# Reading the interface of a minibinder for SoxG

The target is sarcosine oxidase subunit SoxG from Paracoccaceae.

Target sequence: MSEREFQGYVTIRQQSDHSMFTLRASLASSKVKAVLKTCLNVAVPKRGTYAQTGETLLAWMSPDELLIMVPKDAGGAAFAALEQALDGLHYLLADVSDARSRFTIEGGSAREVVAKLAPMDVSAAQFGVGSFARTRFAQVTGAIFVEQEDRLSLICFRSVQDYVFALLCGAAKPGSEVSAQS

Starting minibinder sequence: NKRAKTLEALLLNLAILMAAKRKEGKAKKFSPKTLKAYLELGKKVAKQKGVKNLEKIEKKAEEVEKEIDEGGDTKEIVEAIIEIIKEILNSN

Co-folded model of the target and the binder:
């Protein structure tokens, strides 16, 4: 996967450092929770959040769906371990690394850039570190989560990655700062 | 480094999973693809950690990969992978 970067008043960077999986299973299941603890050492997150241990992350998509992110170098092994441990349960596990694209928005004005594109309140008071939400970026769907105060991640379908990258770069263009207009 | 610690932790989890399945008498449930994926993570961790016997570990891993490809005894292959992982995790 290509890694793209744009240096605006925040840094927009396409990331390829994680494998991404979707797990459809009952998230209330003690057996599913035990598998995730054994294989990844991450607890199932609550609605509107993600949980992580190190660089391994589980994000709440729905009552029966998680997004799983692991370091790319561990992707094959982690997927295989999850399949092994989930055997006999009712589940669907899919490697979606090549069907999704992830961008980071990094800088003190990262939330301002996202606010130009998404119809949601991404202020620190409403959408803090550890928050995860599905949303729309202009005309396409995706997800956003807060890694750190000055670093947000955006996930979209690979098929629209060029459109999303152009949107992010336009929103971050030097001289387009919202605070500079005041 | 946080990435390196995460990879080591995941590798440890694999060894624990393998050891548990071996004790249950279920070593044959590991497919060749799964066993190779575990070895690949091990080699990546060994390289990233800078283990002093990297060349020796890589040669051991290549021999186990050959055993997998030749349809060798899965129980013995699982044992060999667990021992390679232990060597990587215990290296200074």
């Amino acid at each position: 996967m290509s890694e793209r970067e744009f240096q605006g008043y925040v840094t927009i960077r396409q990331q390829s450092d994680h494998s991404m999986f979707t797990l459809r299973a009952s998230l209330a299941s003690s057996k599913v929770k035990a598998v995730l603890k054994t294989c990844l050492n991450v607890a199932v997150p609550k609605r509107g959040t993600y949980a992580q241990t190190g660089e391994t992350l589980l994000a709440w998509m729905s009552p029966d769906e998680l997004l799983i992110m692991v370091p790319k170098d561990a992707g094959g092994a982690a997927f295989a371990a999850l399949e092994q441990a989930l055997d006999g349960l009712h589940y669907l596990l899919a490697d979606v690394s090549d069907a999704r694209s992830r961008f980071t928005i990094e800088g003190g004005s990262a939330r301002e850039v996202v606010a130009k594109l998404a119809p949601m309140d991404v202020s620190a008071a409403q959408f803090g570190v550890g928050s995860f939400a599905r949303t729309r970026f202009a005309q396409v769907t995706g997800a956003i989560f807060v890694e750190q105060e000055d670093r947000l991640s955006l996930i979209c379908f690979r098929s629209v990655q060029d459109y999303v990258f152009a949107l992010l770069c336009g929103a971050a263009k030097p001289g387009s700062e919202v605070s500079a207009q005041s | 480094n946080k990435r390196a610690k995460t990879l080591e932790a995941l590798l440890l989890n694999l060894a624990i999973l393998m050891a548990a399945k071996r004790k249950e008498g279920k070593a044959k449930k590991f497919s060749p693809k799964t066993l190779k994926a575990y070895l690949e993570l091990g080699k990546k961790v060994a390289k990233q950690k800078g283990v002093k016997n990297l060349e020796k570990i890589e040669k051991k891993a290549e021999e186990v990969e050959k055993e997998i490809d030749e349809g060798g005894d899965t129980k013995e292959i699982v044992e060999a992978i667990i021992e390679i992982i232990k060597e990587i995790l215990n290296s200074n």

All structures and binding effects described here come from computation, not from measurement.

## The binder's two contact helices

The first variant pairs R3F with L14H, and predicted binding is sharply reduced. In the starting design, the binder's Arg3 forms salt bridges with the target's Asp17 and Glu55, which phenylalanine cannot do. Histidine replaces a leucine that only grazes the target. The variant has no reliable docked position, so the lost charge pairing is only a plausible explanation.

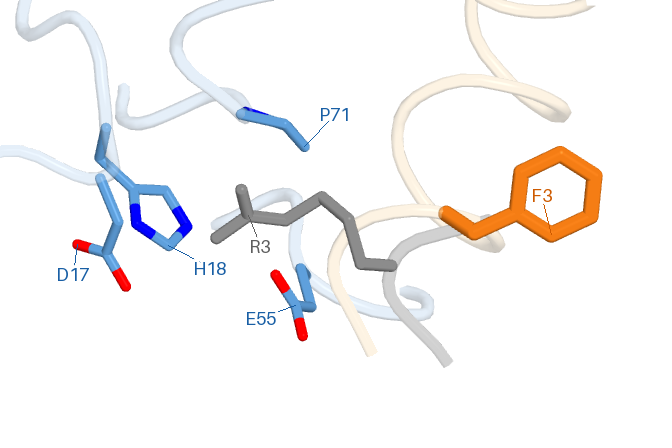
R3F, overlaid on the earlier pose near target Asp17, Glu55 and Pro71, with the old side chain gray, the new one orange and target residues blue. These views use one predicted model apiece and draw its polar contacts as dashes; the text follows the consensus of the predictions, so the two can differ.

With L10M and K44Y, predicted affinity decreases steeply. The binder's Leu10 rests against the target's Leu40, whereas methionine reaches toward Val70 and Ala74 instead. On helix 2, tyrosine still hydrogen-bonds to the target's Asp73 but gives up the lysine's salt bridge. The shifted hydrophobic packing, the bulky ring or both could be responsible.

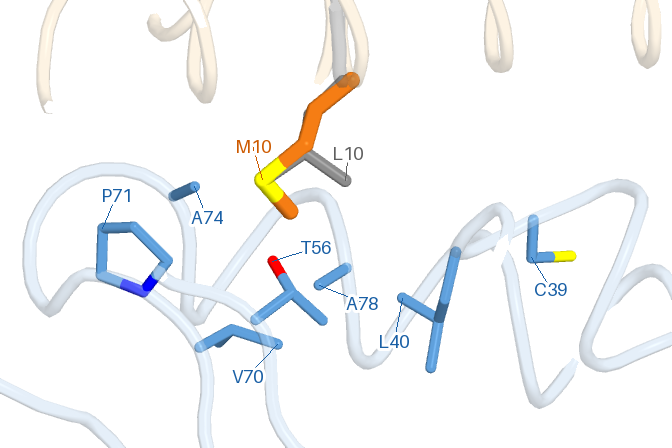
L10M among target Leu40, Val70 and Ala74.

T34A with K44I is predicted to improve binding, and this variant becomes the running best. Alanine retains little of the threonine's contact with the target's Ala80. Isoleucine lies against the target's Asp73 without the lysine's hydrogen bond or salt bridge. That charge pair therefore looks dispensable, although the contacts do not explain the gain.

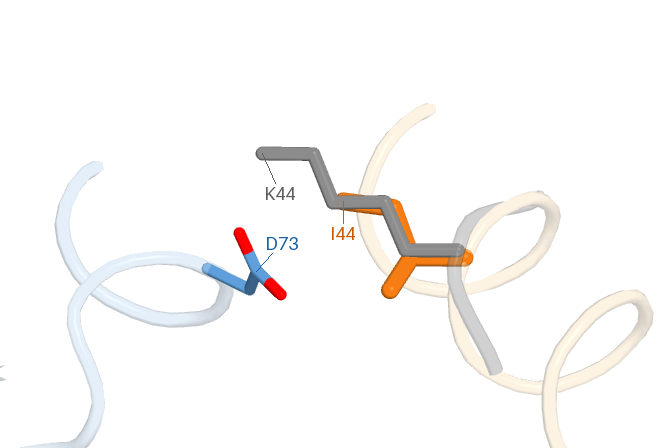
K44I beside target Asp73.

Combining R3F with N13D is predicted to impair binding severely. The binder again loses the arginine that pairs with the target's acids. Its Asn13 also hydrogen-bonds to the backbone of target Cys39, and aspartate lacks the amide group that can donate such a bond. Both losses are plausible causes, but the variant cannot be placed with confidence.

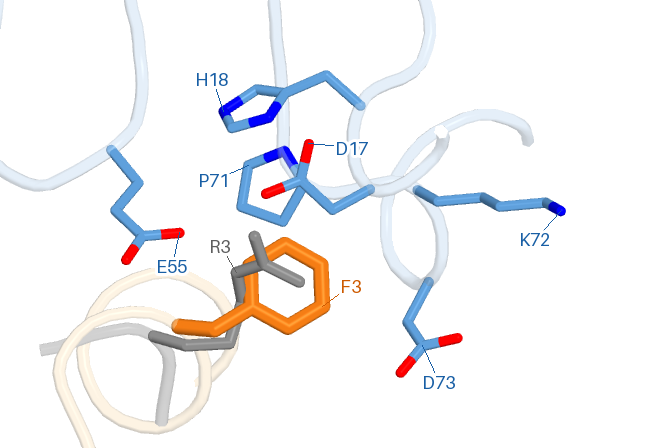
R3F overlaid on the earlier pose, near target Asp17, Glu55 and Pro71.

The L10A and L41A variant is predicted to bind far worse. In the running best, Leu10 meets the target's Leu40, while Leu41 covers its Ala74 and Ala77. Trimming both to methyl groups probably removes too much hydrophobic surface, and no dependable complex emerges.

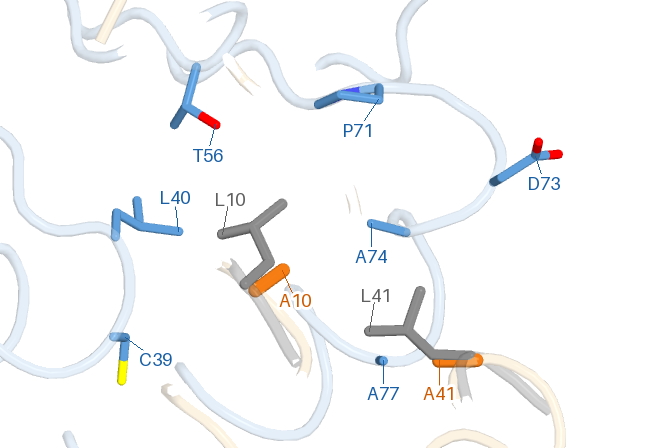
L10A and L41A overlaid on the earlier pose, with target Leu40, Ala74 and Ala77.

Predicted binding is essentially unchanged by F30I plus Y38W. Isoleucine takes over the phenylalanine's contact with the target's Gln84. Like the tyrosine before it, tryptophan covers the target's Ala77, Ala80 and Ala81, and it adds contact with Gln84 and a hydrogen bond to the Ala77 backbone. These small target side chains seem to leave room for a larger ring, but the pair brings no net benefit and is not kept.

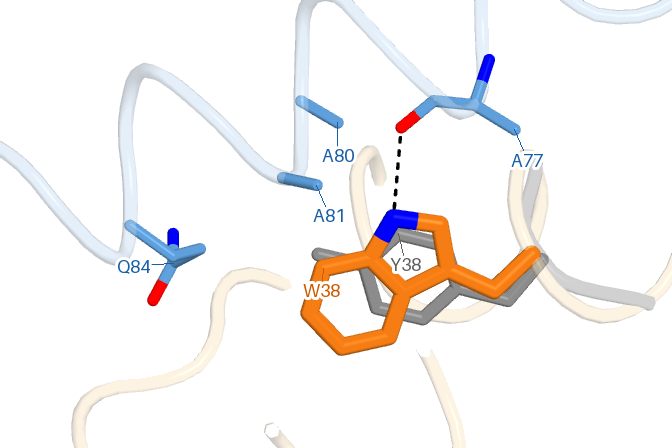
Y38W against target Ala77, Ala80, Ala81 and Gln84.

## The start of helix 1 and the connecting loop

T6I together with K29R causes a large decrease in predicted affinity. The binder's Thr6 hydrogen-bonds to the backbone of target Glu55, and isoleucine has no hydroxyl to offer. In the loop, Lys29 forms a salt bridge with the target's Asp87, which arginine could in principle preserve. That makes T6I the likelier cause, though the variant's placement is too uncertain to tell.

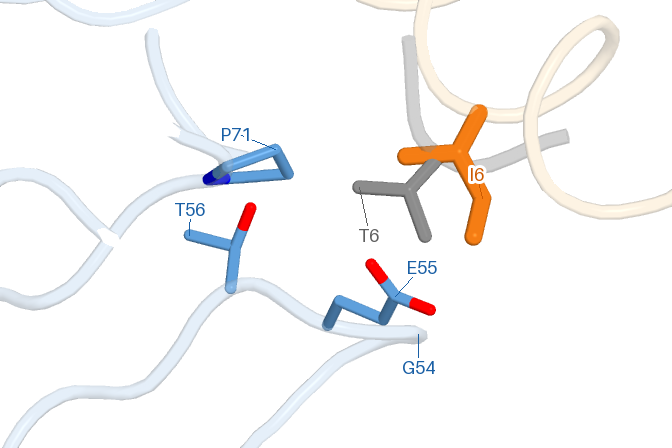
T6I near target Gly54, Glu55, Thr56 and Pro71.

When T6E is paired with Y38F, predicted binding is greatly reduced. The new glutamate hydrogen-bonds to the target's Glu55 backbone and to Thr56, but it also brings a negative charge close to Glu55. The binder's Lys2 and Arg3 both lose packing in this area, and Phe38 lacks the tyrosine's contact with target Ala81. Charge repulsion may outweigh the added hydrogen bonding.

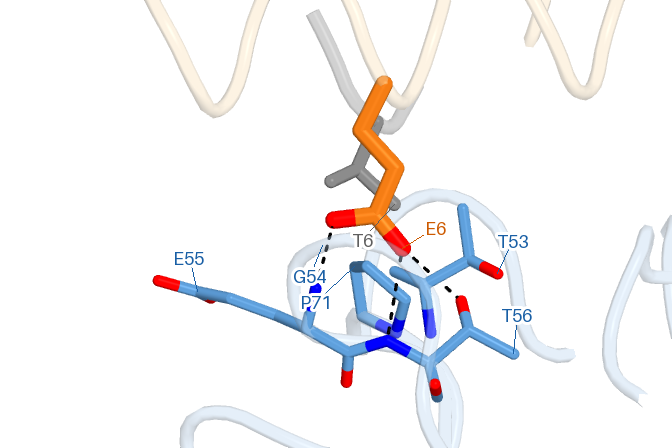
T6E beside target Gly54, Glu55, Thr56 and Pro71.

Next come R3E and L7A, which are predicted to impair binding heavily. Glutamate turns the arginine's attraction to target Asp17 and Glu55 into a meeting of like charges. Alanine makes no lasting contact where the binder's Leu7 spanned the target's Pro71, Asp73 and Ala74. Charge matching and packing probably both suffer.

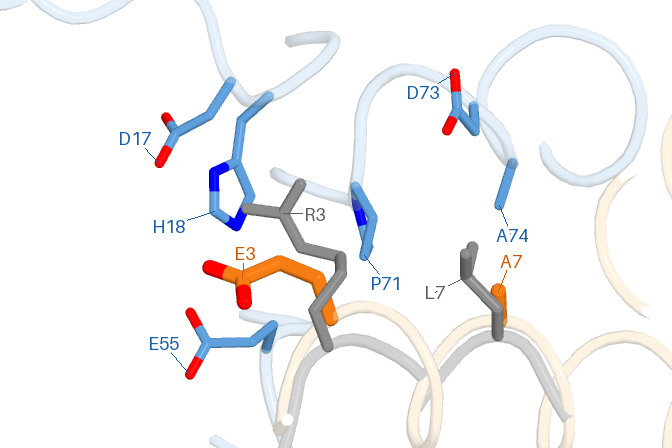
R3E and L7A with target Asp17, Glu55, Pro71, Asp73 and Ala74.

A variant carrying K29P and L41Q is predicted to bind worse. Proline loses the lysine's salt bridge to target Asp87 and its backbone hydrogen bond to Gln84, although the binder's Lys28 now touches Asp87. Glutamine keeps the leucine's contacts with target Ala74 and Ala77, but a polar amide is probably a poorer partner for their methyl groups.

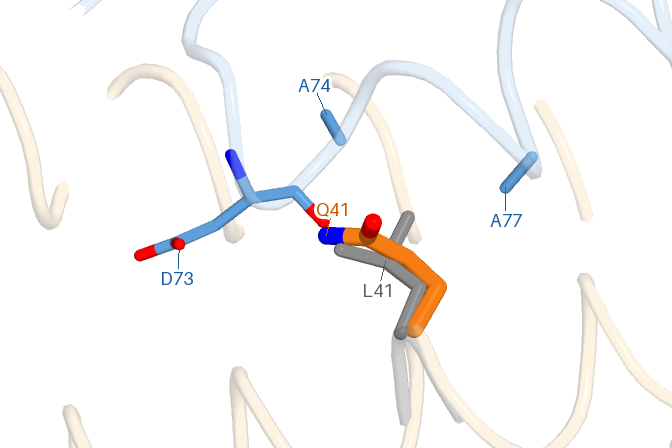
L41Q near target Asp73, Ala74 and Ala77.

## Around the target's alanine-rich helix

Predicted affinity increases with Y38F and E40K, so both join T34A and K44I in the running best. Phenylalanine covers the same target residues as tyrosine, Ala77, Ala80 and Ala81, suggesting that this nonpolar patch has no need for the hydroxyl. Neither glutamate nor lysine at binder position 40 contacts the target consistently, and the binder's Arg3 gains packing against Asp17.

The contacts cannot say which swap supplies the gain. Still, seeing Y38F in an improved variant points to T6E as the likelier problem in their earlier pairing.

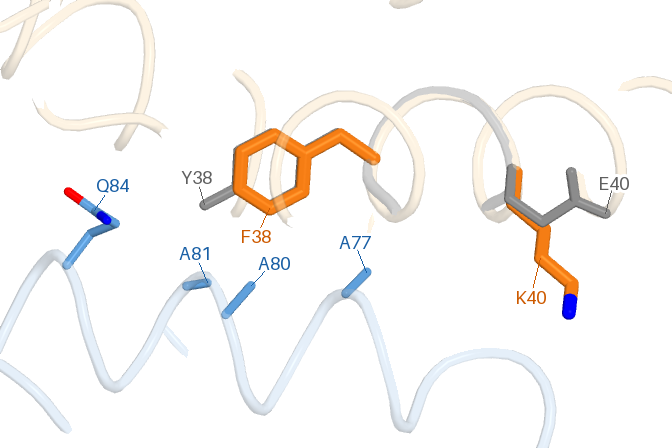
Y38F against target Ala77, Ala80, Ala81 and Gln84.

N13S and L41I bring a steep fall in predicted affinity. Serine hydrogen-bonds to the backbone of target Thr38, where asparagine bonded to that of Cys39. Isoleucine touches the same target alanines as the leucine it replaces. A displaced hydrogen bond or a branched side chain less suited to a helix might matter, but these modest changes do not readily explain so large a drop.

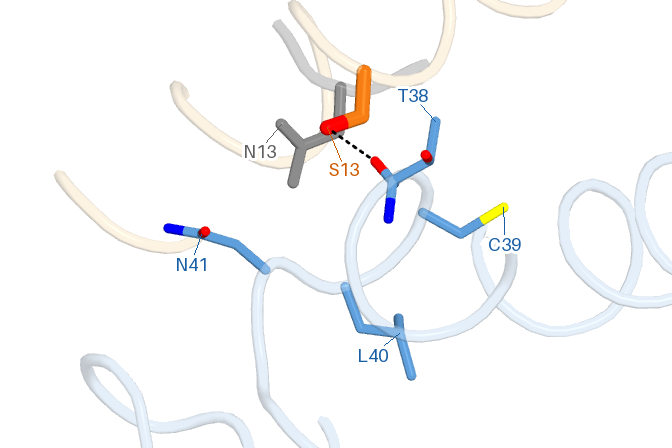
N13S beside target Thr38, Cys39 and Leu40.

For L14E with F38V, predicted binding is much reduced. Valine only brushes the target's Ala77, giving up the ring's broad cover of the alanine patch. Glutamate sits more firmly against Ala77 than the binder's Leu14 did, but it brings a charge to a nonpolar surface. Both swaps plausibly weaken the same hydrophobic contact area.

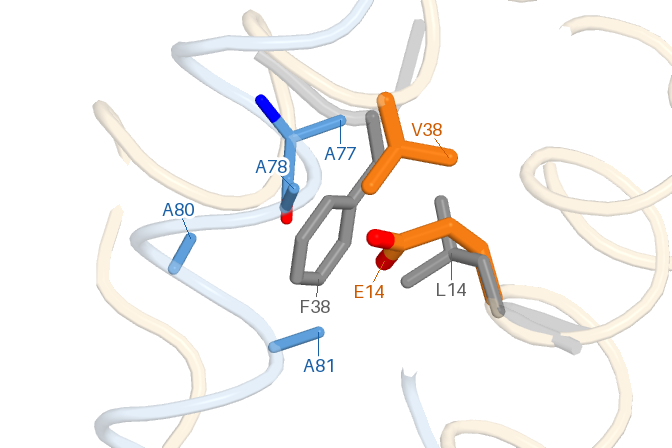
F38V and L14E near target Ala77, Ala80 and Ala81.

The combination of K21L and S31Q is predicted to bind much worse. The binder's Lys21 and Ser31 have only glancing contact with the target, around Gln84, and the variant yields no trustworthy bound arrangement. The contacts leave this result unexplained.

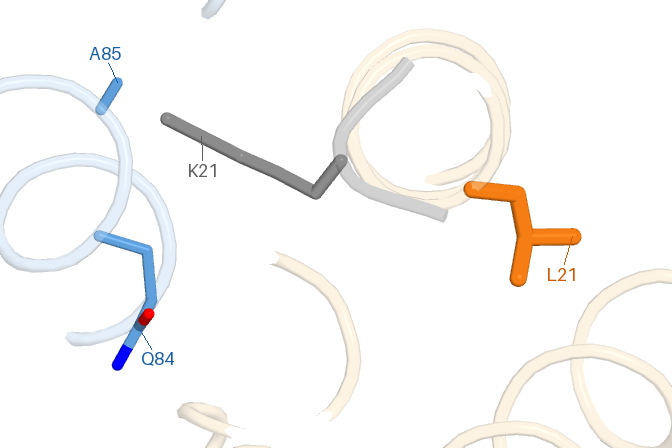
K21L overlaid on the earlier pose, beside target Gln84 and Ala85.

K29L and L41F leave predicted binding about unchanged, and the running best stays as it is. Leucine rests against the target's Gln84 in place of the lysine's hydrogen bond and its salt bridge to Asp87. Phenylalanine keeps the contacts with target Ala74 and Ala77 and extends to Asp73, while the binder's Leu7 loses touch with Ala74. Either the swaps offset each other or both positions tolerate these hydrophobic replacements.

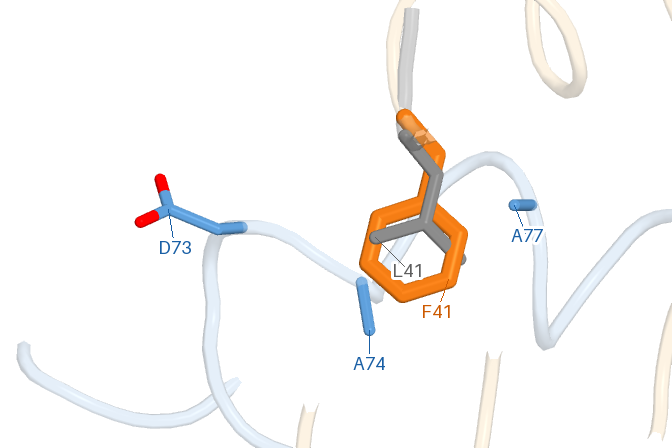
L41F against target Asp73, Ala74 and Ala77.

## The target surface around Glu55 and Pro71

Putting T6I with I44L is predicted to impair binding greatly. Leucine at binder position 44 touches target Asp73 just as isoleucine did. Ile6, however, loses the threonine's hydrogen bond to the target's Glu55 backbone and its contact with Pro71, and the binder's Lys2 comes away from Gly54 and Glu55. Together with the earlier swaps at position 6, this suggests that a small, uncharged hydroxyl side chain helps seat helix 1.

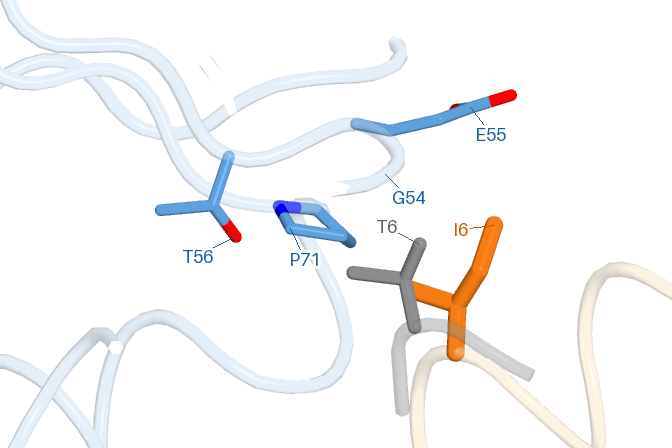
T6I with target Gly54, Glu55, Thr56 and Pro71.

Predicted affinity decreases sharply with L7F and F38Q. A rigid ring may fit poorly where the binder's Leu7 nestles against target Pro71, Asp73 and Ala74, and glutamine replaces the aromatic cover of the alanine patch with a polar chain. Both explanations are tentative, since the variant has no convincing docked position.

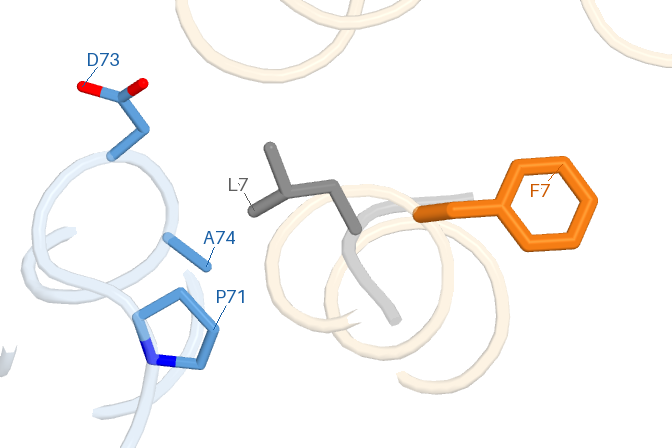
L7F overlaid on the earlier pose, near target Pro71, Asp73 and Ala74.

With R3S and F38L, the design is predicted to bind far worse. Serine loses the salt bridges to target Asp17 and Glu55, and leucine only skims Ala77 where the ring covered the patch. The binder's Leu14 and Ala37 gain contact with the target's alanine-rich helix, but its Asn13 lets go of Cys39. Hydrophobicity alone seems insufficient at position 38, though the missing arginine could account for much of the loss.

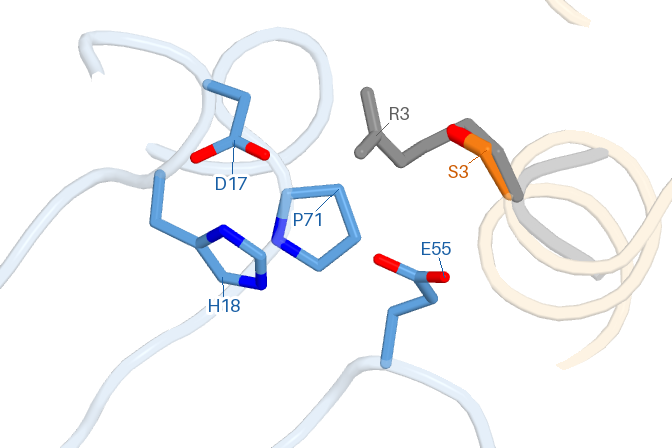
R3S near target Asp17, Glu55 and Pro71.

## What SoxG wants from a binder

The best design overall carries T34A, Y38F, E40K and K44I, and it is predicted to bind far better than the starting design, with a confidently modelled interface.

Final sequence: NKRAKTLEALLLNLAILMAAKRKEGKAKKFSPKALKAFLKLGKIVAKQKGVKNLEKIEKKAEEVEKEIDEGGDTKEIVEAIIEIIKEILNSN

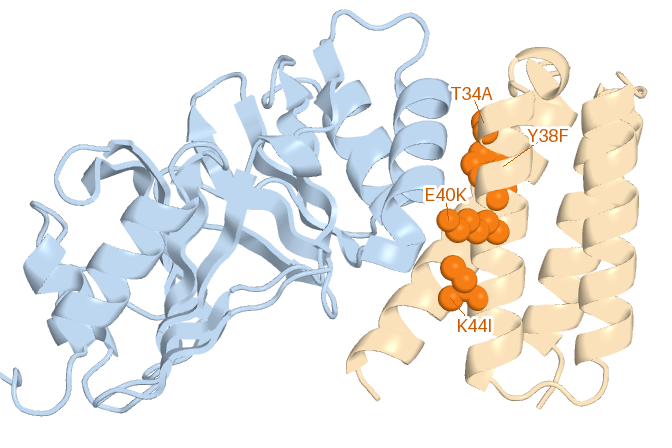
The final complex, with the target pale blue, the binder pale orange and the side chains that differ from the start shown as orange spheres.

Every variant changes two positions, so these preferences are inferences from pairs. On helix 1, the predictions favor Arg3 facing the target's Asp17 and Glu55, with Thr6 and Asn13 hydrogen-bonding to the target backbone at Glu55 and Cys39. Between them, Leu7 and Leu10 supply medium-sized hydrophobic side chains for the target's Pro71, Ala74 and Leu40.

On helix 2, they favor an aromatic ring at position 38 over the target's Ala77, Ala80 and Ala81, with phenylalanine in the best design. Position 41 suits leucine and may accept phenylalanine. Isoleucine serves at position 44 without a salt bridge to target Asp73. In the loop, the binder's Lys29 and Phe30 meet the target around Gln84, though each is replaced in a variant with little predicted change.

The predictions argue against removing the positive charge at binder position 3, placing acids near the target's Glu55, shrinking the interface leucines, and putting small or polar side chains against the alanine patch. They also call for caution at binder positions 14, 21 and 31, where contact is faint but the variants tried have much lower predicted affinity.